# Mutating an antibody Fv against a bacterial PIN domain protein

The starting design is an antibody Fv that sits against a mostly helical face of a bacterial PIN domain-containing protein, using both its heavy chain (HC) and its light chain (LC). All structures and outcomes here are predictions, and none rests on a binding measurement.

Target sequence: MRVFLDANILFSAAKSDGAVRAMLQLLVDRGHDCRADAYVVAEARRNLTAKGPEALDVLNTLLADLQIAAATPAAEQSGDLDWLPEKDRPVLAAAIRLACEVLVTGDRTHFGPGYGQTFGGVTIHSPRSLVEQLLA

Starting design: VH: EVQLLESGGGLVQPGGSLRLSCAASGFRVIKWLMSWVRQAPGKGLEWVSAISSGEGNTYYADSVKGRFTISRDNSKNTLYLQMNSLRDEDTAVYYCAKGINLDGYFIFLDWGQGTLVTVSS VL: DIQMTQSPSSLSASVGDRVTITCQASQDIGKELNWYQQRPGKAPKLLIFEASKLVTGVPSRFSGSGSGTDFTFTISSLQPEDIATYYCQQSDDGSVTFGQGTKLEIK

Numbering runs sequentially along each chain, with no antibody numbering scheme. Binder residues are marked HC or LC, and all others belong to the target.

In CDR-H1, HC Lys31 and HC Trp32 lie on the target helix bearing Gln25, Leu26 and Asp29. CDR-H2 meets Asp17, in a target loop, and nearby Arg21. CDR-H3 sets HC Ile100 on Ala22 and HC Leu102 on Ala19 and Val131, while HC Lys98 forms a salt bridge with Asp29. The light chain covers the target's C-terminal end, from Arg128 to Ala136.

Each mutant is made from the best design so far and compared with it.

## HC Trp32Phe + HC Ser53Asn

HC Trp32 rests on Gln25, Leu26 and Asp29, and HC Ser53 hydrogen-bonds to Asp17. Together, the mutations are predicted to be very damaging. The smaller ring no longer reaches Gln25, and the asparagine bonds to Gln25 instead of Asp17. Either loss could be responsible.

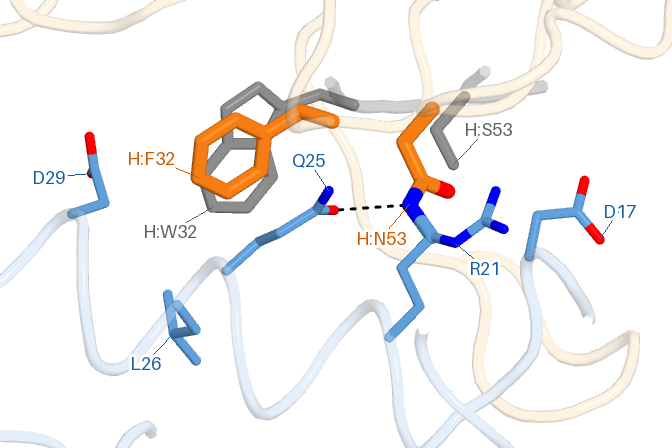
HC Trp32Phe + HC Ser53Asn near target Asp17, Arg21, Gln25, Leu26 and Asp29, with old side chains gray, new ones orange and target residues blue. These views use one predicted model apiece and draw its polar contacts as dashes; some don't hold up in repeat predictions, and the text doesn't count them.

## HC Glu55Asp + HC Leu102Phe

HC Glu55 forms a salt bridge with Arg21, though it also lies near the like-charged Asp17. HC Leu102 contacts Ala19 and Val131. This mutant underperforms badly in silico. Aspartate, one carbon shorter, keeps no steady contact. The phenylalanine adds Arg128 to its neighbours, but HC Asp103 loses its hydrogen bond to the Ala19 backbone. These losses seem to outweigh new backbone bonds from HC Lys31 and HC Ser53.

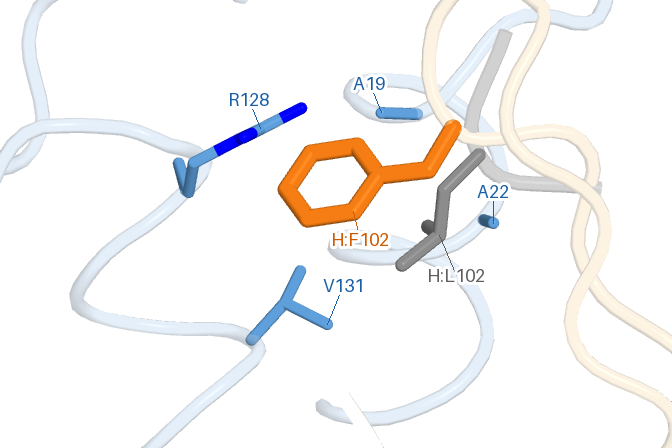
HC Leu102Phe with target Ala19, Ala22, Arg128 and Val131.

## HC Ser53Asp

Here HC Ser53, the hydrogen-bond partner of Asp17, changes alone. The mutation is predicted to impair binding severely, and the binder can no longer be placed reliably. A plausible cause is that a small hydrogen-bond donor has become a negative charge facing another.

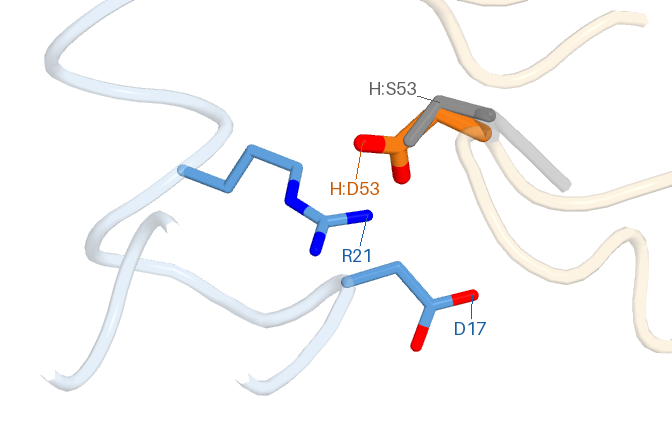
HC Ser53Asp beside target Asp17 and Arg21.

## LC Phe49Trp + LC Glu50Arg

LC Phe49, a framework residue, lies against Glu132 and Leu135. LC Glu50 pairs with Arg128 but sits close to Glu132. The modelled interaction gets much weaker. The arginine bridges to Glu132 and now faces Arg128, trading one repulsion for another. The tryptophan additionally reaches Val131, while LC Thr56 loses a bond to the Leu135 backbone, so the larger ring may also be shifting the fit.

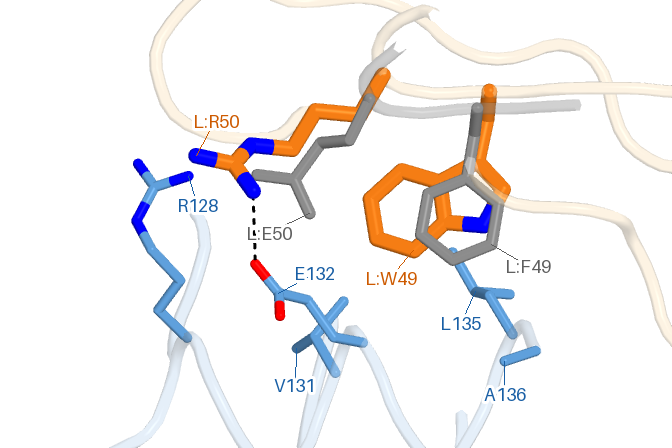
LC Phe49Trp + LC Glu50Arg with target Arg128, Val131, Glu132 and Leu135.

## HC Arg28Thr + HC Asn101Asp

HC Arg28 has no stable target contact, and HC Asn101 only grazes Asp17, Gly18, Ala19 and Ala22. The pair is predicted to impair binding. The threonine stays out of contact, the aspartate withdraws from Asp17, and the salt bridge from HC Glu55 to Arg21 disappears. Both mutations make the binder more negative, which may be unwelcome near Asp17.

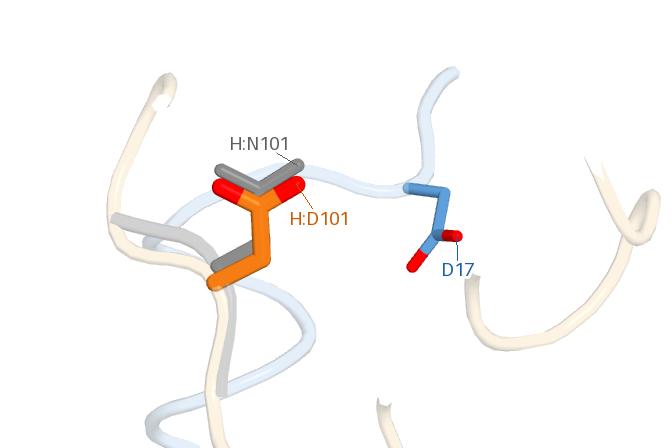
HC Asn101Asp and target Asp17.

## LC Phe49Ile + LC Val55Phe

LC Phe49 covers Glu132 and Leu135, whereas LC Val55 just brushes Leu135. The combination is predicted to be tolerated, with no clear gain, and is not kept. The isoleucine retains only Leu135, against which the new phenylalanine also settles. A loss and a gain in packing may be cancelling.

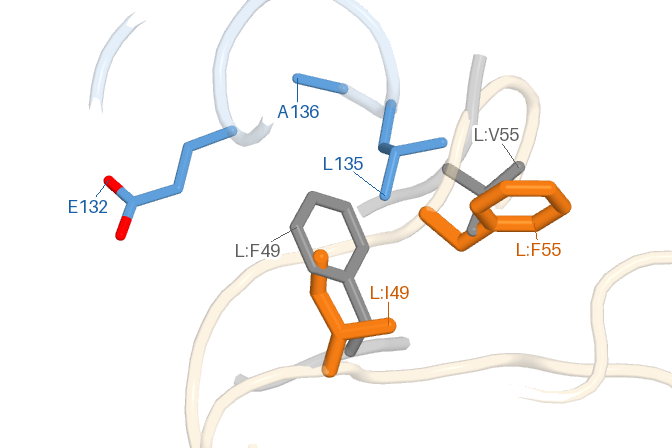
LC Phe49Ile + LC Val55Phe with target Glu132, Leu135 and Ala136.

## HC Leu102Ile + LC Thr56Leu

HC Leu102 spans Ala19 and Val131, and LC Thr56 hydrogen-bonds to the backbone of Leu135 and Ala136. In silico, the mutant underperforms by a wide margin. The isoleucine, which branches nearer the backbone, misses Val131. The new leucine has no hydroxyl and loses all the threonine's bonds. Both changes probably cost something, despite a new bond from HC Asn101 to the Asp17 backbone.

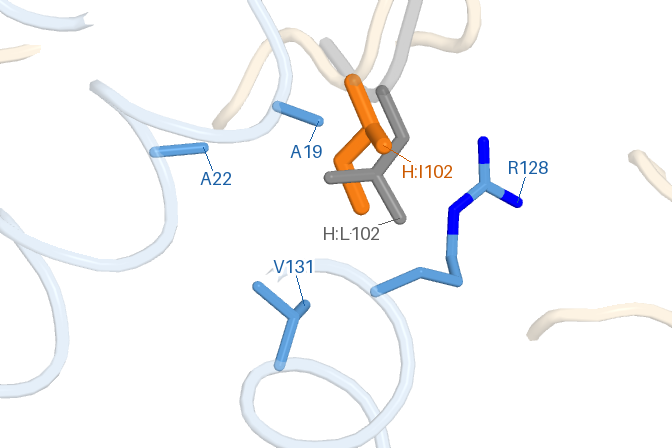
HC Leu102Ile with target Ala19, Ala22, Arg128 and Val131.

## HC Leu102His

This mutation puts a polar ring where HC Leu102 meets Ala19 and Val131. It is predicted to be highly damaging, and no dependable binding arrangement emerges. Those two target side chains offer no hydrogen-bond partners, so burying histidine against them is likely to be costly.

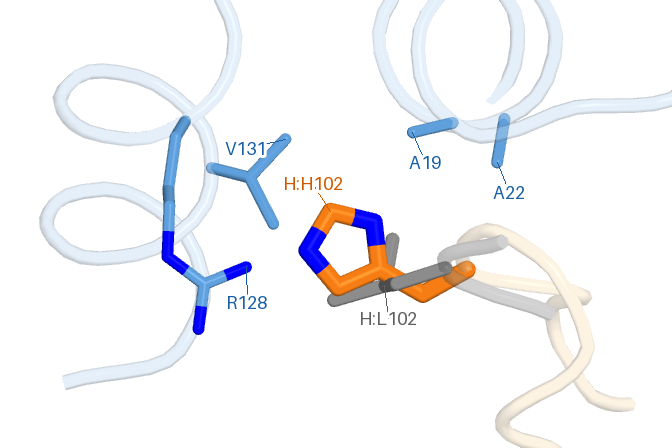
HC Leu102His among target Ala19, Ala22, Arg128 and Val131.

## HC Lys31His

HC Lys31 lies along Gln25. With histidine there, the modelled interaction gets weaker. The ring keeps that contact and even adds a hydrogen bond to Gln25, so the contacts do not explain the result. Losing a long, positive side chain in the neighbourhood of Asp65 is one possibility.

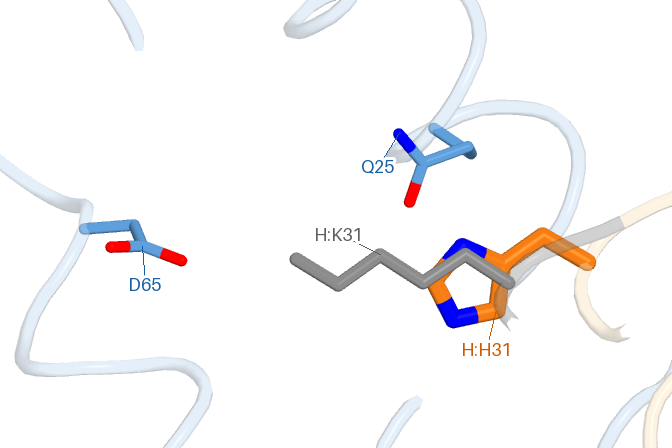
HC Lys31His with target Gln25 and Asp65.

## LC Val55Ile

LC Val55 makes only glancing contact with Leu135. Lengthening it by one carbon is predicted to be advantageous, and this mutant becomes the best design so far. The isoleucine touches Leu135 just as lightly, so no new contact accounts for the gain. Slightly more hydrophobic bulk may support the surrounding loop.

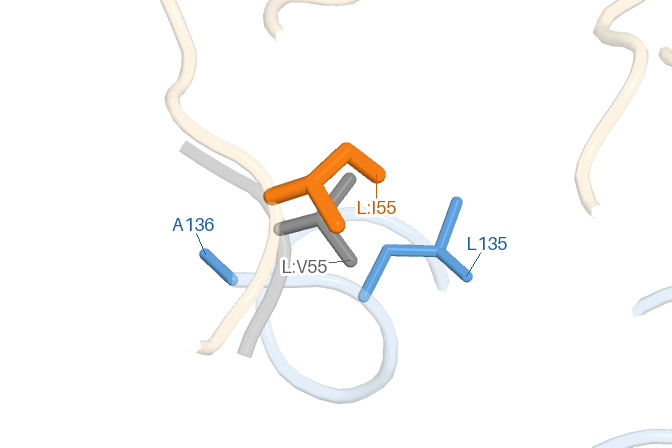
LC Val55Ile near target Leu135 and Ala136.

## LC Leu54Met

LC Leu54 sits at the fringe of Leu135 and Ala136. Methionine is predicted to be tolerated, performing about as well, and the leucine stays. The new residue is equally peripheral, which suggests that little depends on this side chain.

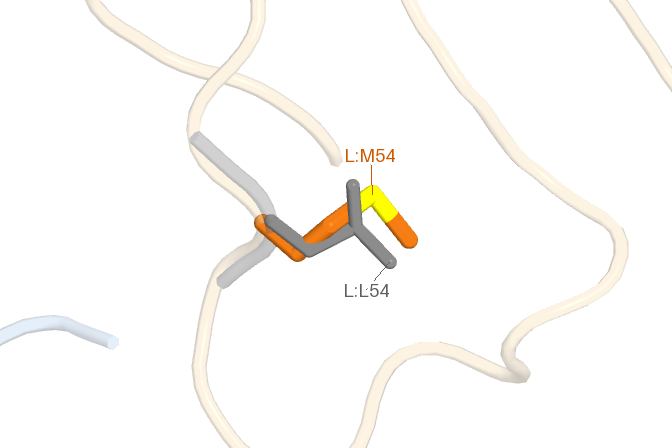
LC Leu54Met, with no target residue close enough to be drawn.

## HC Ser53Ala

In the best design so far, which carries LC Val55Ile, HC Ser53 only skims Asp17 and Arg21. Removing its hydroxyl is predicted to impair binding. The alanine bonds to Asp17 through its backbone, but its side chain cannot hydrogen-bond. The hydroxyl may matter more between these charged residues than its light contact suggests.

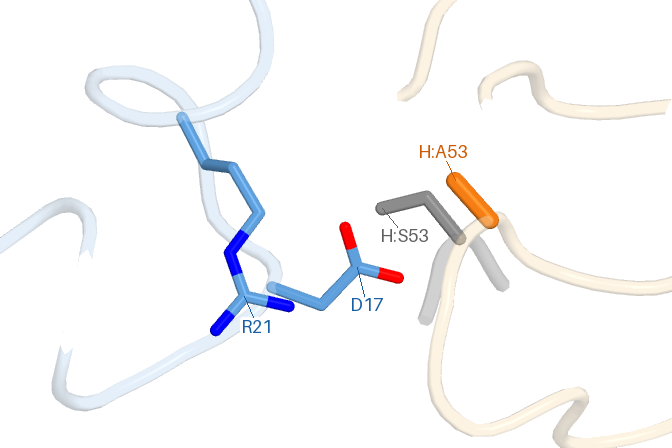
HC Ser53Ala beside target Asp17 and Arg21.

## HC Gly54Ala + HC Asn101Val

HC Gly54 lightly touches Arg21, and HC Asn101 borders Asp17, Gly18, Ala19 and Ala22. The mutant underperforms in silico. Neither new residue makes firmer contact. HC Ser52 loses its bond to Asp17, and HC Asp103 leaves Ala19 for a salt bridge with Arg128. The hold on this stretch of the target appears disturbed, though either mutation could be the cause.

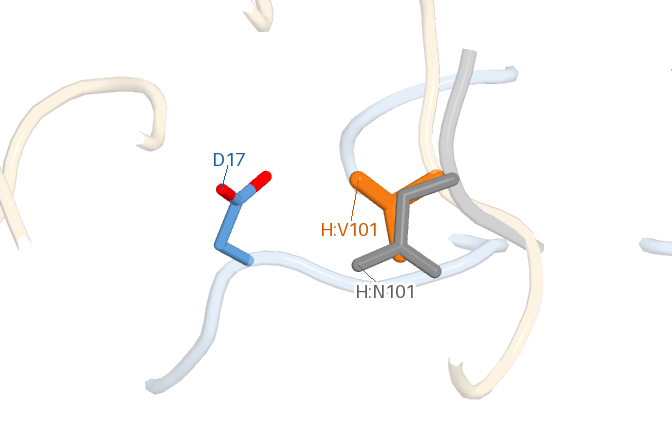
HC Asn101Val and target Asp17.

## HC Ile100Gln

HC Ile100 sits on Ala22, with Leu26, Val131 and Leu135 nearby. Glutamine is predicted to be severely damaging, leaving the binder's position uncertain. Its amide would probably have to shed water in these nonpolar surroundings and receive little in return.

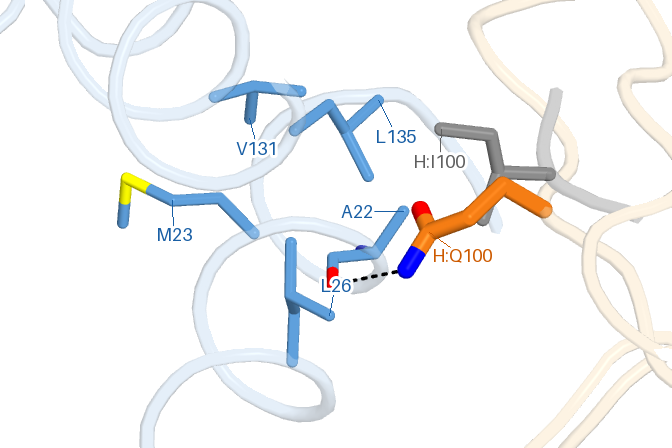
HC Ile100Gln with target Ala22, Met23, Leu26, Val131 and Leu135.

## HC Ile100Met + HC Leu102Trp

HC Ile100 contacts Ala22, while HC Leu102 now lies against Ala19, Arg128 and Val131. With both replaced, the modelled interaction gets weaker. The methionine extends to Val131, the tryptophan keeps the leucine's partners, and HC Trp32 gains a bond to Asp29. However, HC Asp103 no longer rests on Ala19. The patch may be too tight for the added bulk, even when it is hydrophobic.

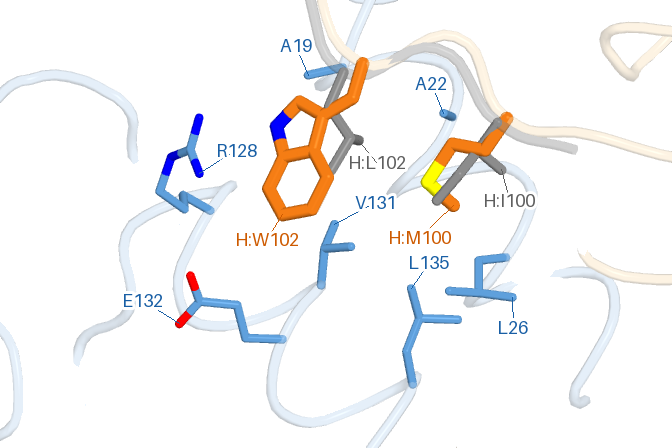
HC Ile100Met + HC Leu102Trp with target Ala19, Ala22, Arg128 and Val131.

## HC Ser53Lys + LC Thr56Ile

HC Ser53 is in light contact with Asp17 and Arg21, and LC Thr56 holds the backbone of Leu135 and Ala136. These mutations are predicted to impair binding greatly. The lysine forms a salt bridge with Asp17 and bonds to the Gly18 backbone, but it crowds the positive Arg21, which loses its bridge to HC Glu55. The isoleucine keeps the backbone-to-backbone bond with Leu135 and rests on Ala136, yet lacks the hydroxyl's bonds. The new contacts apparently cannot repay these losses.

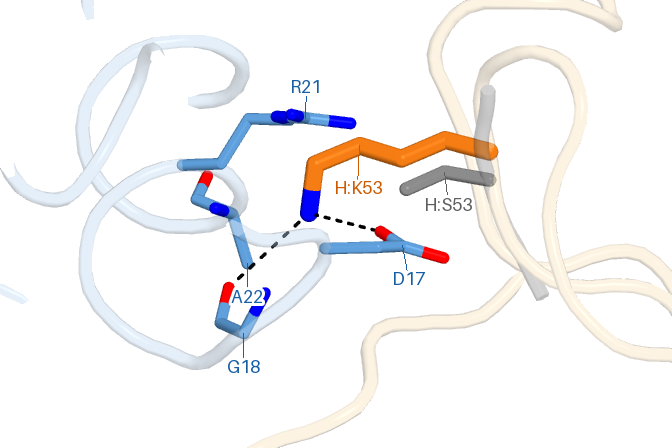
HC Ser53Lys with target Asp17, Gly18, Arg21 and Ala22.

## HC Gly54Phe + LC Lys53Arg

HC Gly54, with no side chain, scarcely reaches Arg21, and LC Lys53 lies against Glu132. This mutant outperforms the best design so far in silico and replaces it. The phenylalanine lies on Arg21 and extends to Val58, Thr61 and Leu62, while the arginine adds a salt bridge to Glu132. HC Asn101 now hydrogen-bonds to Asp17 as HC Ser52 lets go. Covering more nonpolar surface and pairing a charge could both help, but their shares cannot be separated.

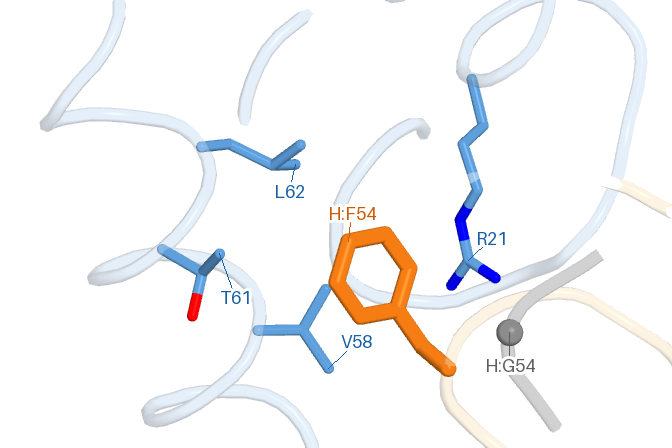
HC Gly54Phe with target Arg21, Val58, Thr61 and Leu62.

## The resulting design

The best design overall carries LC Val55Ile + HC Gly54Phe + LC Lys53Arg. It is predicted to bind better than the starting design, and its interface is modelled with confidence. In it, HC Lys31 forms a salt bridge with Asp65, and HC Ser53 hydrogen-bonds to both Asp17 and Arg21.

Final design: VH: EVQLLESGGGLVQPGGSLRLSCAASGFRVIKWLMSWVRQAPGKGLEWVSAISSFEGNTYYADSVKGRFTISRDNSKNTLYLQMNSLRDEDTAVYYCAKGINLDGYFIFLDWGQGTLVTVSS VL: DIQMTQSPSSLSASVGDRVTITCQASQDIGKELNWYQQRPGKAPKLLIFEASRLITGVPSRFSGSGSGTDFTFTISSLQPEDIATYYCQQSDDGSVTFGQGTKLEIK

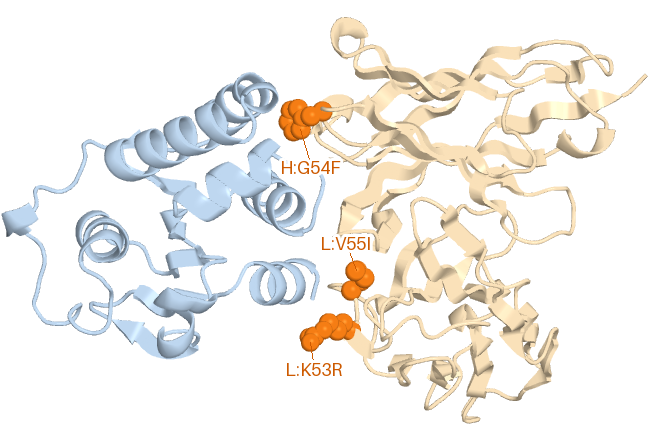
The whole final complex, with the target pale blue, the binder pale orange and side chains that differ from the start as orange spheres.

## What this target wants from a binder

At the centre, the predictions favor medium-sized aliphatic side chains: HC Ile100 on Ala22, and HC Leu102 across Ala19 and Val131. Polar replacements at either position are very damaging in the models, and mutants with bulkier ones also underperform.

Around Asp17 and Arg21, they favor a small hydroxyl in HC Ser53, the reach of HC Glu55 and the neutral amide of HC Asn101. Adding either charge in place of the serine looks best avoided. HC Phe54 can cover the neighbouring Val58, Thr61 and Leu62, although its benefit is seen only together with LC Arg53. Along Gln25 and Asp29, the favored design keeps HC Lys31, HC Trp32 and HC Lys98.

At the target's C-terminal end, the predictions favor matched charges, with LC Glu50 facing Arg128 and LC Arg53 facing Glu132. They also favor hydrophobic residues near Leu135, as in LC Phe49 and LC Ile55, and the hydroxyl of LC Thr56 for the target backbone. Throughout, a new contact tends not to help in the models when it comes at the cost of an existing salt bridge or hydrogen bond to the target backbone.